Reading a nanobody interface on a bacterial anti-sigma factor antagonist: questions and answers

How does a small antibody domain hold a surface that is greasy in the middle and polar at the edge? The target is an anti-sigma factor antagonist from bacteria, a type of protein that helps free sigma factors by countering their inhibitors. The site studied here joins leucine, isoleucine, phenylalanine and methionine side chains on its helices to a rim of serines, exposed backbone and a nearby arginine. A binder has to cover the greasy part and also satisfy the polar groups, which lose contact with water when the surface is buried. The structures and binding outcomes below all come from a structure prediction model; none is a laboratory measurement.

The binder is a nanobody, a single antibody domain that reaches its target mainly through three loops, CDR1, CDR2 and CDR3. Residues are numbered sequentially along each chain, not by an antibody scheme.

Target sequence: MEIASEKEKDWVVVSVTGRIDAVTAPEFEKALAEQVARGEKNFLLNFIGLDYISSAGLRSILATAQKLKPGGGKMIFSGLRGTVRDIFQISGFATMFKIFDTREDALK
Starting nanobody sequence: QVQLQESGGGLVQAGGSLRLSCAASGNTDSILEMGWYRQAPGKEREFVAAILLFDITRYADSVKGRFTISRDNAKNTVYLQMNSLKPEDTAVYYCASNNGKYWGQGTQVTVSS

In silico complex, binder last:
């Protein structure tokens, strides 16, 4: 699993490549928590390179989104494809978060 | 691979209550949704209730207001509380996960008039 973070406008864009599963979810959650601790409020999770996400990975997303809520922070997604798109549908995440086809559409 | 084990079925009088349990084991990190289906003799298996990862619940119209689905995440266990039971609720109840990717063996519920 590779994680890259960059700032674009008022958004931190977190790009993840590979898999978020029970083994890698702690590293993923820690990376998000570090951005929250730096004062970032608006997160775009760019999942174009993500092949799989487990229930542990989805719980890490929710935990981070809940930390952002008191400060009016936002979490949105781009690039959900294949299995990851299906996981968001089956889990109910697709009804909870704004999801965009591309990073560009998300940041308009 | 996920294994699902139902328990709590039995015989109950109309108007009574039962609580079904479904314990999940194996690769439980892959579970995104758990639910219940039922099959009466000579009928097709039908959806009853489901609970999604964040406690989003869904119910068949025939059980709304009478059945409640819930989850204990620490135990990887889902419960179906069945109240105001009717003879029409008589069926084998199956636990399922991820929209029917994995199935339990079923537990018989019989509601006598």
């Amino acid at each position: 699993m590779e994680i890259a973070s960059e700032k674009e406008k008022d958004w931190v864009v977190v790009s993840v490549t590979g898999r978020i599963d029970a083994v890698t979810a702690p590293e993923f959650e820690k990376a998000l928590a570090e951005q929250v601790a730096r004062g970032e409020k608006n997160f775009l999770l760019n999942f174009i390179g993500l092949d799989y996400i487990s229930s542990a990975g989805l719980r890490s997303i929710l935990a981070t989104a809940q930390k952002l809520k008191p400060g009016g922070g936002k979490m949105i997604f781009s690039g959900l494809r294949g299995t990851v798109r299906d996981i968001f549908q089956i889990s109910g995440f697709a009804t909870m978060f704004k999801i965009f086809d591309t990073r560009e559409d998300a940041l308009k | 691979q996920v294994q699902l084990q139902e328990s709590g079925g039995g015989l109950v009088q109309a108007g009574g209550s039962l609580r079904l349990s479904c314990a999940a084991s194996g690769n439980t990190d892959s579970i995104l949704e758990m639910g219940w289906y039922r099959q009466a003799p000579g009928k097709e298996r039908e959806f009853v209730a489901a609970i999604l990862l964040f406690d989003i619940t869904r119910y068949a119209d025939s059980v709304k207001g009478r059945f409640t689905i819930s989850r204990d995440n620490a135990k990887n266990t889902v419960y179906l509380q069945m109240n105001s039971l009717k003879p029409e609720d008589t069926a084998v109840y199956y636990c399922a996960s991820n929209n029917g990717k994995y199935w339990g063996q079923g537990t018989q519920v019989t509601v006598s008039s």

In the starting model, Asp29 in CDR1 makes the polar contacts. Its side chain hydrogen-bonds to target Ser54 and Ser55 and to the backbone of target Ala22 and Ala56, while its own backbone hydrogen-bonds with Ser55. Leu32, also in CDR1, lies against target Ile87, Ile90 and Ser91. In CDR2, Leu52 meets Ser91, Leu53 covers Ser55, Leu58 and Ser91, and Phe54 covers Leu58, Leu62, Phe93 and Met96. Each mutant below is compared with the parent, meaning the best design so far.

Binder Thr28, in CDR1, only grazes target Ser55, and binder Ile56, in CDR2, has no steady target contact. If we introduce arginine in place of Thr28 and valine in place of Ile56, should we expect the binder to improve?

Result: No, no meaningful change is predicted, and the parent stays. Arg28 still only grazes Ser55, and Val56 still finds no steady partner. Both substitutions probably sit too far out to matter much.

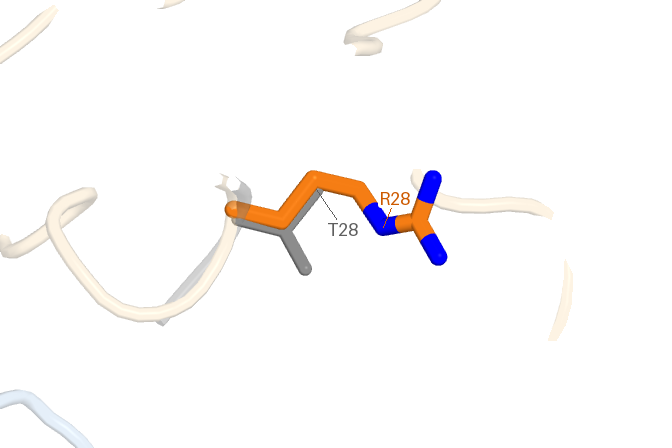
Close-up of arginine in place of Thr28, with the old side chain gray and the new one orange; no target residue, which would be blue, is close enough to be drawn. Each close-up shows one of several predicted models, with close polar atoms joined by dashes; only those that persist from model to model count as bonds in the text.

Binder Leu32 rests on target Ile87, Ile90 and Ser91. What is the expected effect on binding of valine in place of Leu32?

Result: It is expected to enhance binding, and this mutant becomes the parent. Val32 keeps the three old contacts and adds Ser55 and Leu58, while binder Glu33 and Asn99 now pack against Ile90. Valine is still greasy but branches close to the backbone, a shape that may fit this spot better.

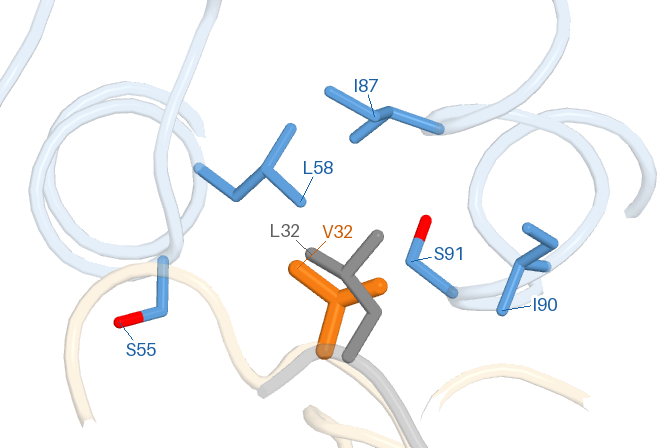
Close-up of valine in place of Leu32, with target Ser55, Leu58, Ile87, Ile90 and Ser91.

Binder Asp29 holds its hydrogen bonds to Ser54, Ser55 and the backbone of Ala22 and Ala56; binder Ile56 just reaches target Met96. With tyrosine in place of Asp29 and phenylalanine in place of Ile56, how does the binder compare with the parent?

Result: It is predicted to bind far worse, so the parent stays. The model no longer places either new residue with confidence. Tyrosine is bulky and lacks aspartate's charge, which probably suits this polar pocket poorly, though the paired substitutions cannot be separated here.

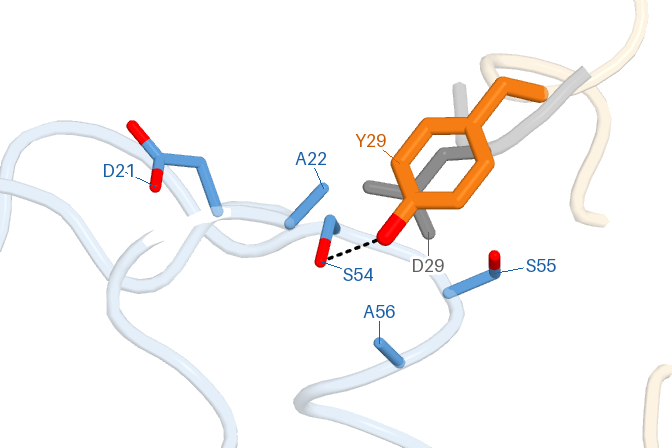
Close-up of tyrosine in place of Asp29, with target Asp21, Ala22, Ser54, Ser55 and Ala56.

Binder Thr28 still only grazes target Ser55. What does alanine in place of Thr28, made alone, do to the predicted strength of the complex?

Result: It weakens it, by prediction, and the parent is kept. Ala28 grazes Ser55 just as threonine did, so the contacts do not explain the loss.

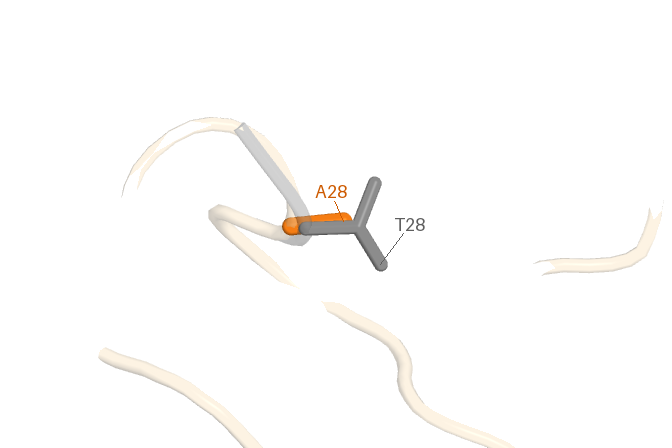
Close-up of alanine in place of Thr28; no target residue is close enough to be drawn.

Binder Ser30, in CDR1, lightly touches target Tyr52. Is the mutant with glycine in place of Ser30 predicted to be a better binder than the parent?

Result: No, it is predicted to be a far poorer one, and the parent stays. Gly30 touches Tyr52 as lightly as serine did. Nothing in the listed contacts accounts for so large a drop.

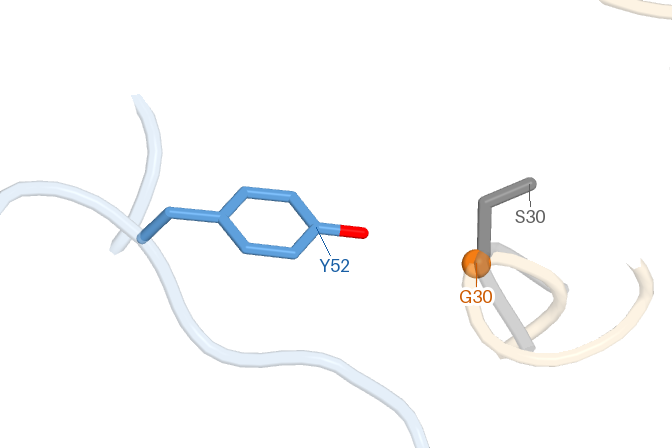
Close-up of glycine in place of Ser30, with target Tyr52.

Binder Val32 covers target Ser55, Leu58, Ile87, Ile90 and Ser91, and its neighbor across the loops, binder Leu53, covers Ser55 and Leu58. If we introduce leucine in place of Val32 and phenylalanine in place of Leu53, should we expect the binder to improve?

Result: No, a large decline is predicted, and the parent stays. Phe53 spreads over more of the target, adding Arg59, Leu62, Ser91 and Phe93. Leu32, however, loses Ser55 and Leu58, and packing by binder Asp29, Glu33 and Asn99 disappears, while Asn98 gains Ile90. The larger aromatic ring may disturb its surroundings, but the pair leaves the blame unassigned.

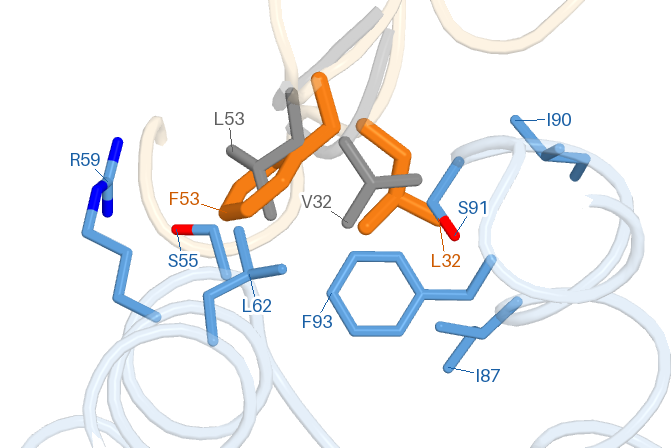
Close-up of phenylalanine in place of Leu53 and leucine in place of Val32, with target Ser55, Arg59, Leu62, Ile87, Ile90, Ser91 and Phe93.

Binder Asp29 keeps its hydrogen-bond network around target Ser55, and binder Glu33, in CDR1, packs on target Ile90. What is the expected effect on binding of serine in place of Asp29 together with asparagine in place of Glu33?

Result: It is expected to diminish binding severely, and the parent stays. Neither new residue has a reliable modelled position. Serine is polar but shorter and uncharged, so it probably cannot stand in for aspartate; the share due to Glu33 is unknown.

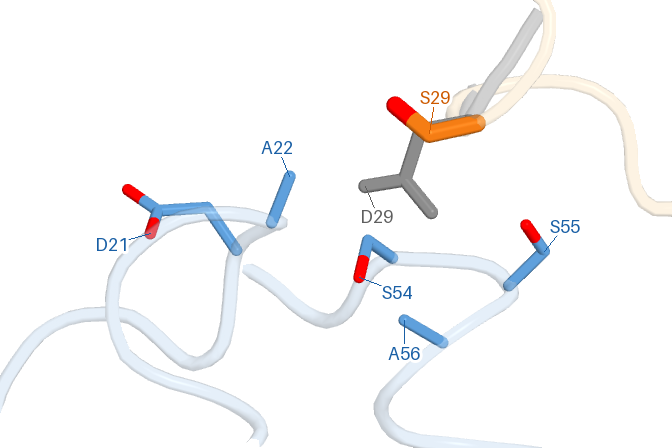
Close-up of serine in place of Asp29, with target Asp21, Ala22, Ser54, Ser55 and Ala56.

Binder Phe54, in CDR2, packs on target Leu62 and Met96 in this parent, and binder Ile56 slightly touches Met96. With leucine in place of Phe54 and methionine in place of Ile56, how does the binder compare with the parent?

Result: It is predicted to bind comparably, and the parent stays. Leu54 keeps both Leu62 and Met96, while Met56 shifts its slight touch to target Thr95. One greasy side chain seems able to replace another here.

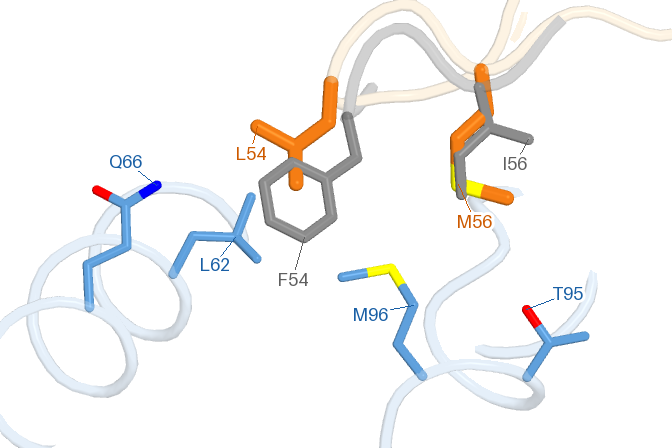
Close-up of leucine in place of Phe54 and methionine in place of Ile56, with target Leu62, Gln66, Thr95 and Met96.

The same Phe54 contacts are at stake again, now alongside binder Asp29 and its bonds to Ser54, Ser55 and the backbone of Ala22 and Ala56. What do threonine in place of Asp29 and methionine in place of Phe54 do to the predicted strength of the complex?

Result: They weaken it greatly, by prediction, and the parent stays. The model has no dependable position for either residue. Threonine has a hydroxyl but no charge, a likely handicap at position 29, though Met54 may contribute.

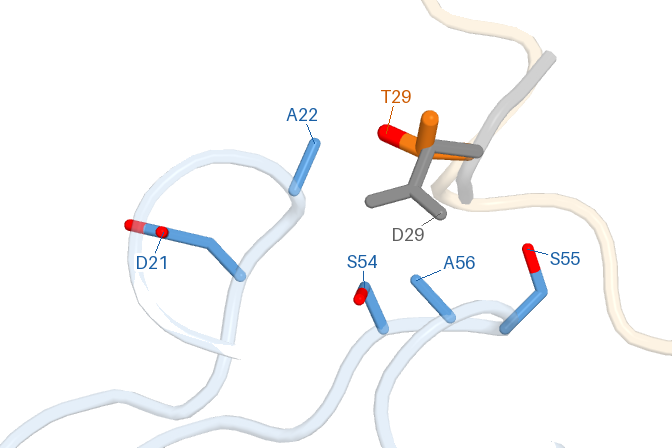
Close-up of threonine in place of Asp29, with target Asp21, Ala22, Ser54, Ser55 and Ala56.

Binder Leu53 packs on target Ser55 and Leu58. Is the mutant with isoleucine in place of Leu53 predicted to be a better binder than the parent?

Result: No, the two are predicted to be on par, and the parent stays. Ile53 keeps Ser55 and Leu58 and adds Arg59 and Phe93. The swap preserves size and greasiness, which probably explains the small effect; the extra contacts bring no predicted gain.

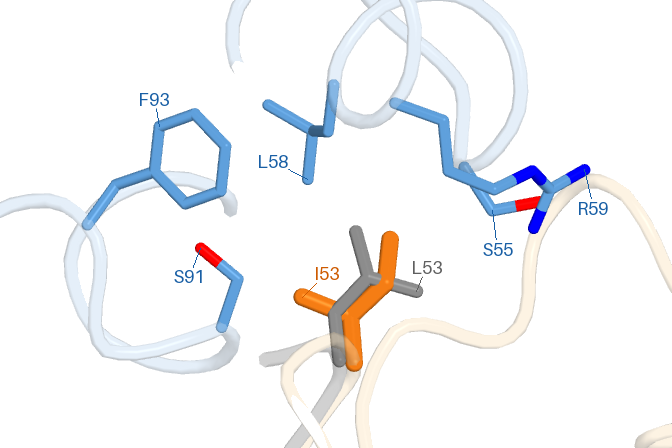
Close-up of isoleucine in place of Leu53, with target Ser55, Leu58, Arg59, Ser91 and Phe93.

Binder Asp29 bonds as before, and binder Ile31, in CDR1, only brushes target Ser55. If we introduce glycine in place of Asp29 and histidine in place of Ile31, should we expect the binder to improve?

Result: No, a large decline is predicted, and the parent stays. Both new residues lack a trustworthy placement. Glycine has no side chain to replace aspartate's bonds, a probable cause, but His31 cannot be excluded.

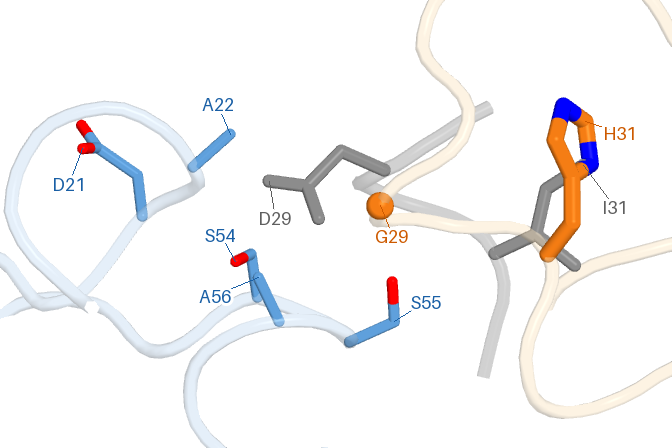
Close-up of glycine in place of Asp29 and histidine in place of Ile31, laid onto the earlier design's pose, with target Asp21, Ala22, Ser54, Ser55 and Ala56.

Binder Ser30 lightly touches target Tyr52, and binder Asn99, in CDR3, packs on target Ile90. What is the expected effect on binding of aspartate in place of Ser30 together with arginine in place of Asn99?

Result: It is expected to enhance binding, and this mutant becomes the parent. Asp30 now hydrogen-bonds to Tyr52, and Arg99 still packs on Ile90. The new polar bond is a plausible source of the gain, but the two substitutions were not tested apart.

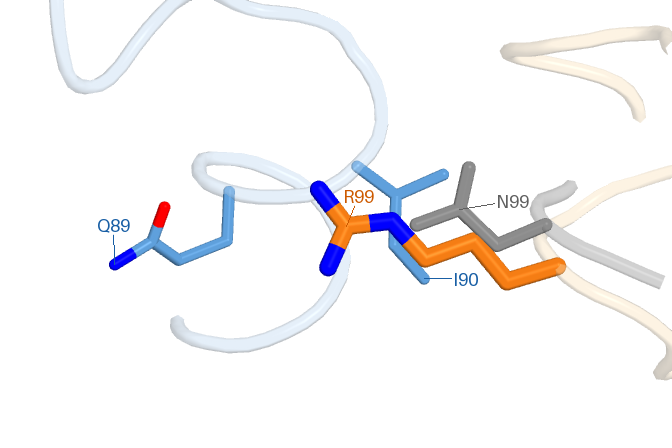
Close-up of arginine in place of Asn99, with target Gln89 and Ile90.

Binder Leu52, in CDR2, packs on target Ser91, and the newly carried Arg99 packs on Ile90. With glycine in place of Leu52 and glutamine in place of Arg99, how does the binder compare with the parent?

Result: It is predicted to bind far worse, and the parent stays. Gly52 scarcely reaches Ser91, while Gln99 still packs on Ile90. Binder Leu53 gains Ser55, and Ile56 gains Gly92 and Met96, without rescuing the prediction. Losing the side chain at 52 may hurt, as may losing the positive charge at 99.

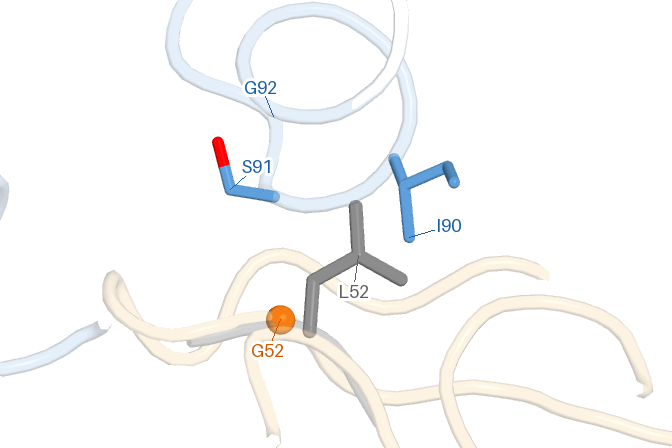
Close-up of glycine in place of Leu52, with target Ile90, Ser91 and Gly92.

Binder Asp29 still makes its full set of hydrogen bonds and also packs on target Ala22 and Ser54. What does proline in place of Asp29, with nothing else altered, do to the predicted strength of the complex?

Result: It weakens it greatly, by prediction, and the parent stays. Pro29 keeps only a backbone hydrogen bond with Ser55. Its side chain is nonpolar, so the bonds made by aspartate's side chain are gone, the likely reason for the loss.

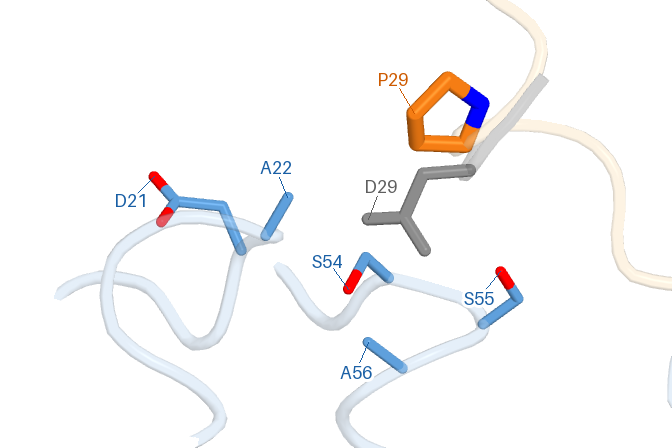
Close-up of proline in place of Asp29, with target Asp21, Ala22, Ser54, Ser55 and Ala56.

Binder Asn98, in CDR3, makes slight contact with target Ile90. Is the mutant with serine in place of Asn98 predicted to be a better binder than the parent?

Result: No, it is predicted to be a far poorer one, and the parent stays. Ser98 touches Ile90 as slightly as before, but binder Val32 no longer packs on Ile87. That lost contact may play a part, yet it hardly explains the size of the drop.

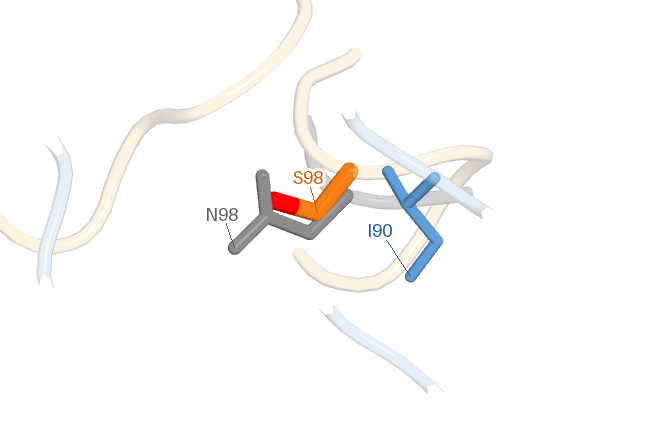
Close-up of serine in place of Asn98, with target Ile90.

Binder Asp29 anchors the polar rim, and binder Leu52 packs on target Ser91. If we introduce valine in place of Asp29 and tyrosine in place of Leu52, should we expect the binder to improve?

Result: No, a large decline is predicted, and the parent stays. The model is unsure where either residue goes. Valine cannot make side-chain hydrogen bonds, which probably matters at 29; what Tyr52 adds or costs is not isolated.

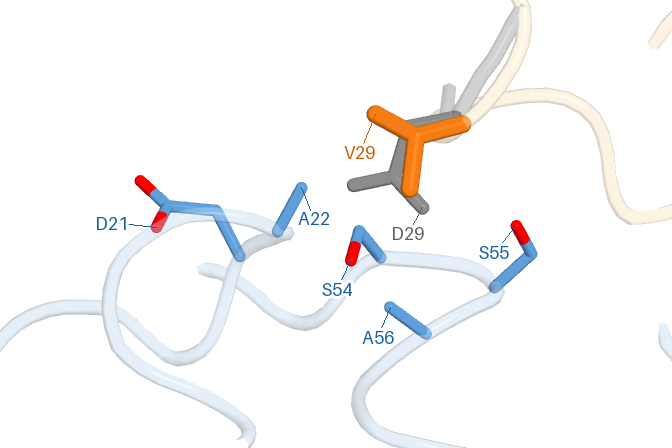
Close-up of valine in place of Asp29, laid onto the earlier design's pose, with target Asp21, Ala22, Ser54, Ser55 and Ala56.

Binder Val32 packs on target Ser55, Leu58, Ile87, Ile90 and Ser91, and binder Leu52 on Ser91. What is the expected effect on binding of isoleucine in place of Val32 together with asparagine in place of Leu52?

Result: It is expected to enhance binding, and this mutant becomes the parent. Ile32 keeps all five contacts. The side chain of Asn52 hydrogen-bonds to the backbone of Ile90 and Ser91, while binder Leu53 gains Ser55 and Ser91 and Phe54 gains Leu58. A polar side chain meeting exposed backbone is a likely help, though the pair shares the credit.

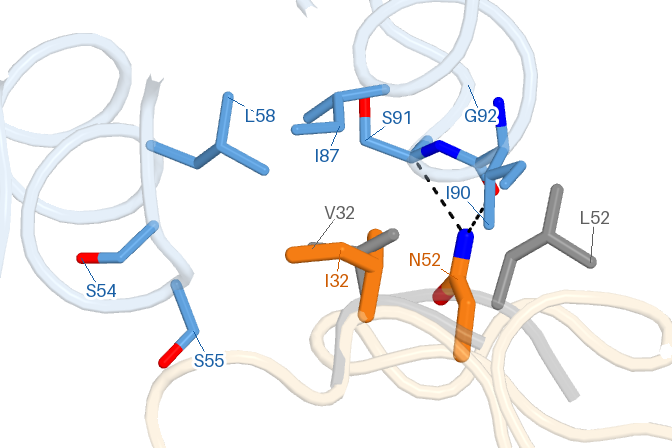
Close-up of isoleucine in place of Val32 and asparagine in place of Leu52, with target Ser54, Ser55, Leu58, Ile87, Ile90, Ser91 and Gly92.

Binder Asp29 holds its usual bonds, and binder Leu53 now packs on target Ser55, Leu58, Arg59 and Ser91. With threonine in place of Asp29 and valine in place of Leu53, how does the binder compare with the parent?

Result: It is predicted to bind far worse, and the parent stays. Thr29 retains backbone hydrogen bonds with Ser55 but none from its side chain. Val53 keeps only Ser55, while Phe54 gains Ser91. Lost charge at 29 and a smaller greasy side chain at 53 may both contribute.

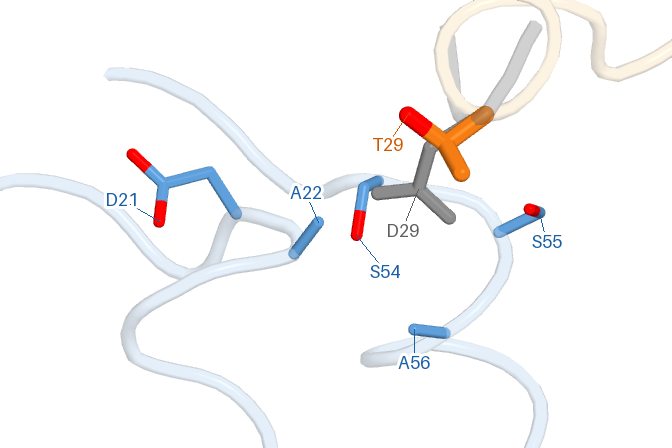
Close-up of threonine in place of Asp29, with target Asp21, Ala22, Ser54, Ser55 and Ala56.

Binder Ile32 sits among target Ser55, Leu58, Ile87, Ile90 and Ser91, and binder Phe54 covers Leu58, Arg59, Leu62 and Phe93. What do aspartate in place of Ile32 and tyrosine in place of Phe54 do to the predicted strength of the complex?

Result: They weaken it greatly, by prediction, and the parent stays. Neither new residue is placed with confidence. A negative charge among greasy side chains is a probable cause, though Tyr54 was not tested alone.

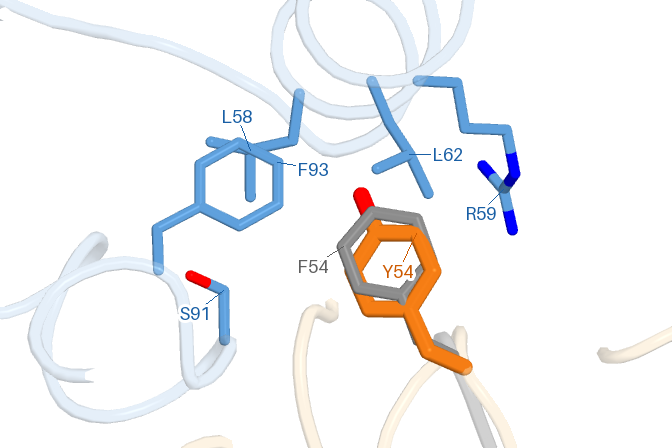
Close-up of tyrosine in place of Phe54, laid onto the earlier design's pose, with target Leu58, Arg59, Leu62, Ser91 and Phe93.

The overall best is therefore the mutant that brought in Ile32 and Asn52, on top of the earlier Asp30 and Arg99. It is predicted to bind far better than the starting design, and its modelled interface is confident.

Best nanobody sequence: QVQLQESGGGLVQAGGSLRLSCAASGNTDDIIEMGWYRQAPGKEREFVAAINLFDITRYADSVKGRFTISRDNAKNTVYLQMNSLKPEDTAVYYCASNRGKYWGQGTQVTVSS

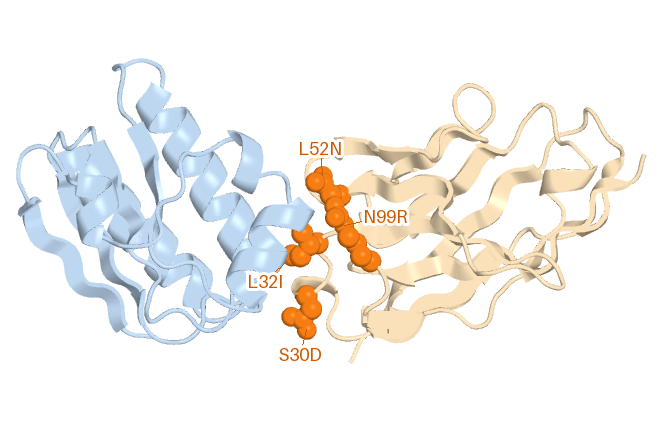
The whole final complex, with the target pale blue, the binder pale orange, and the side chains that differ from the start shown as orange spheres.

What does this target want from a binder? At position 29, the predictions favor aspartate, whose side chain bonds to Ser54, Ser55 and the backbone of Ala22 and Ala56. Every replacement tried there is predicted to be far worse. Proline, tested alone, is the clearest case; the others came with second substitutions.

At position 32, they favor a greasy side chain branched near the backbone, to sit among Leu58, Ile87 and Ile90. Valine alone is predicted to beat leucine, and isoleucine belongs to a further gain. Aspartate there is best avoided, though it was tried only with a second substitution.

CDR2 appears to need both characters. Asparagine at 52 can bond to the backbone of Ile90 and Ser91. Position 53 accepts leucine or isoleucine about equally; phenylalanine and valine appear only in losing pairs. Position 54 wants a greasy side chain over Leu62 and its neighbors, with phenylalanine kept and leucine tolerated.

Aspartate at 30, facing Tyr52, and arginine at 99, against Ile90, are favored as a pair, not proven singly. Glycine at 30 and serine at 98 are best avoided, although their contacts do not say why. Changes at 28 and 56 offer no predicted gain. One question remains open: binder Arg71, in the framework, lies close to target Arg59, and these like charges may repel, but no mutant tests it.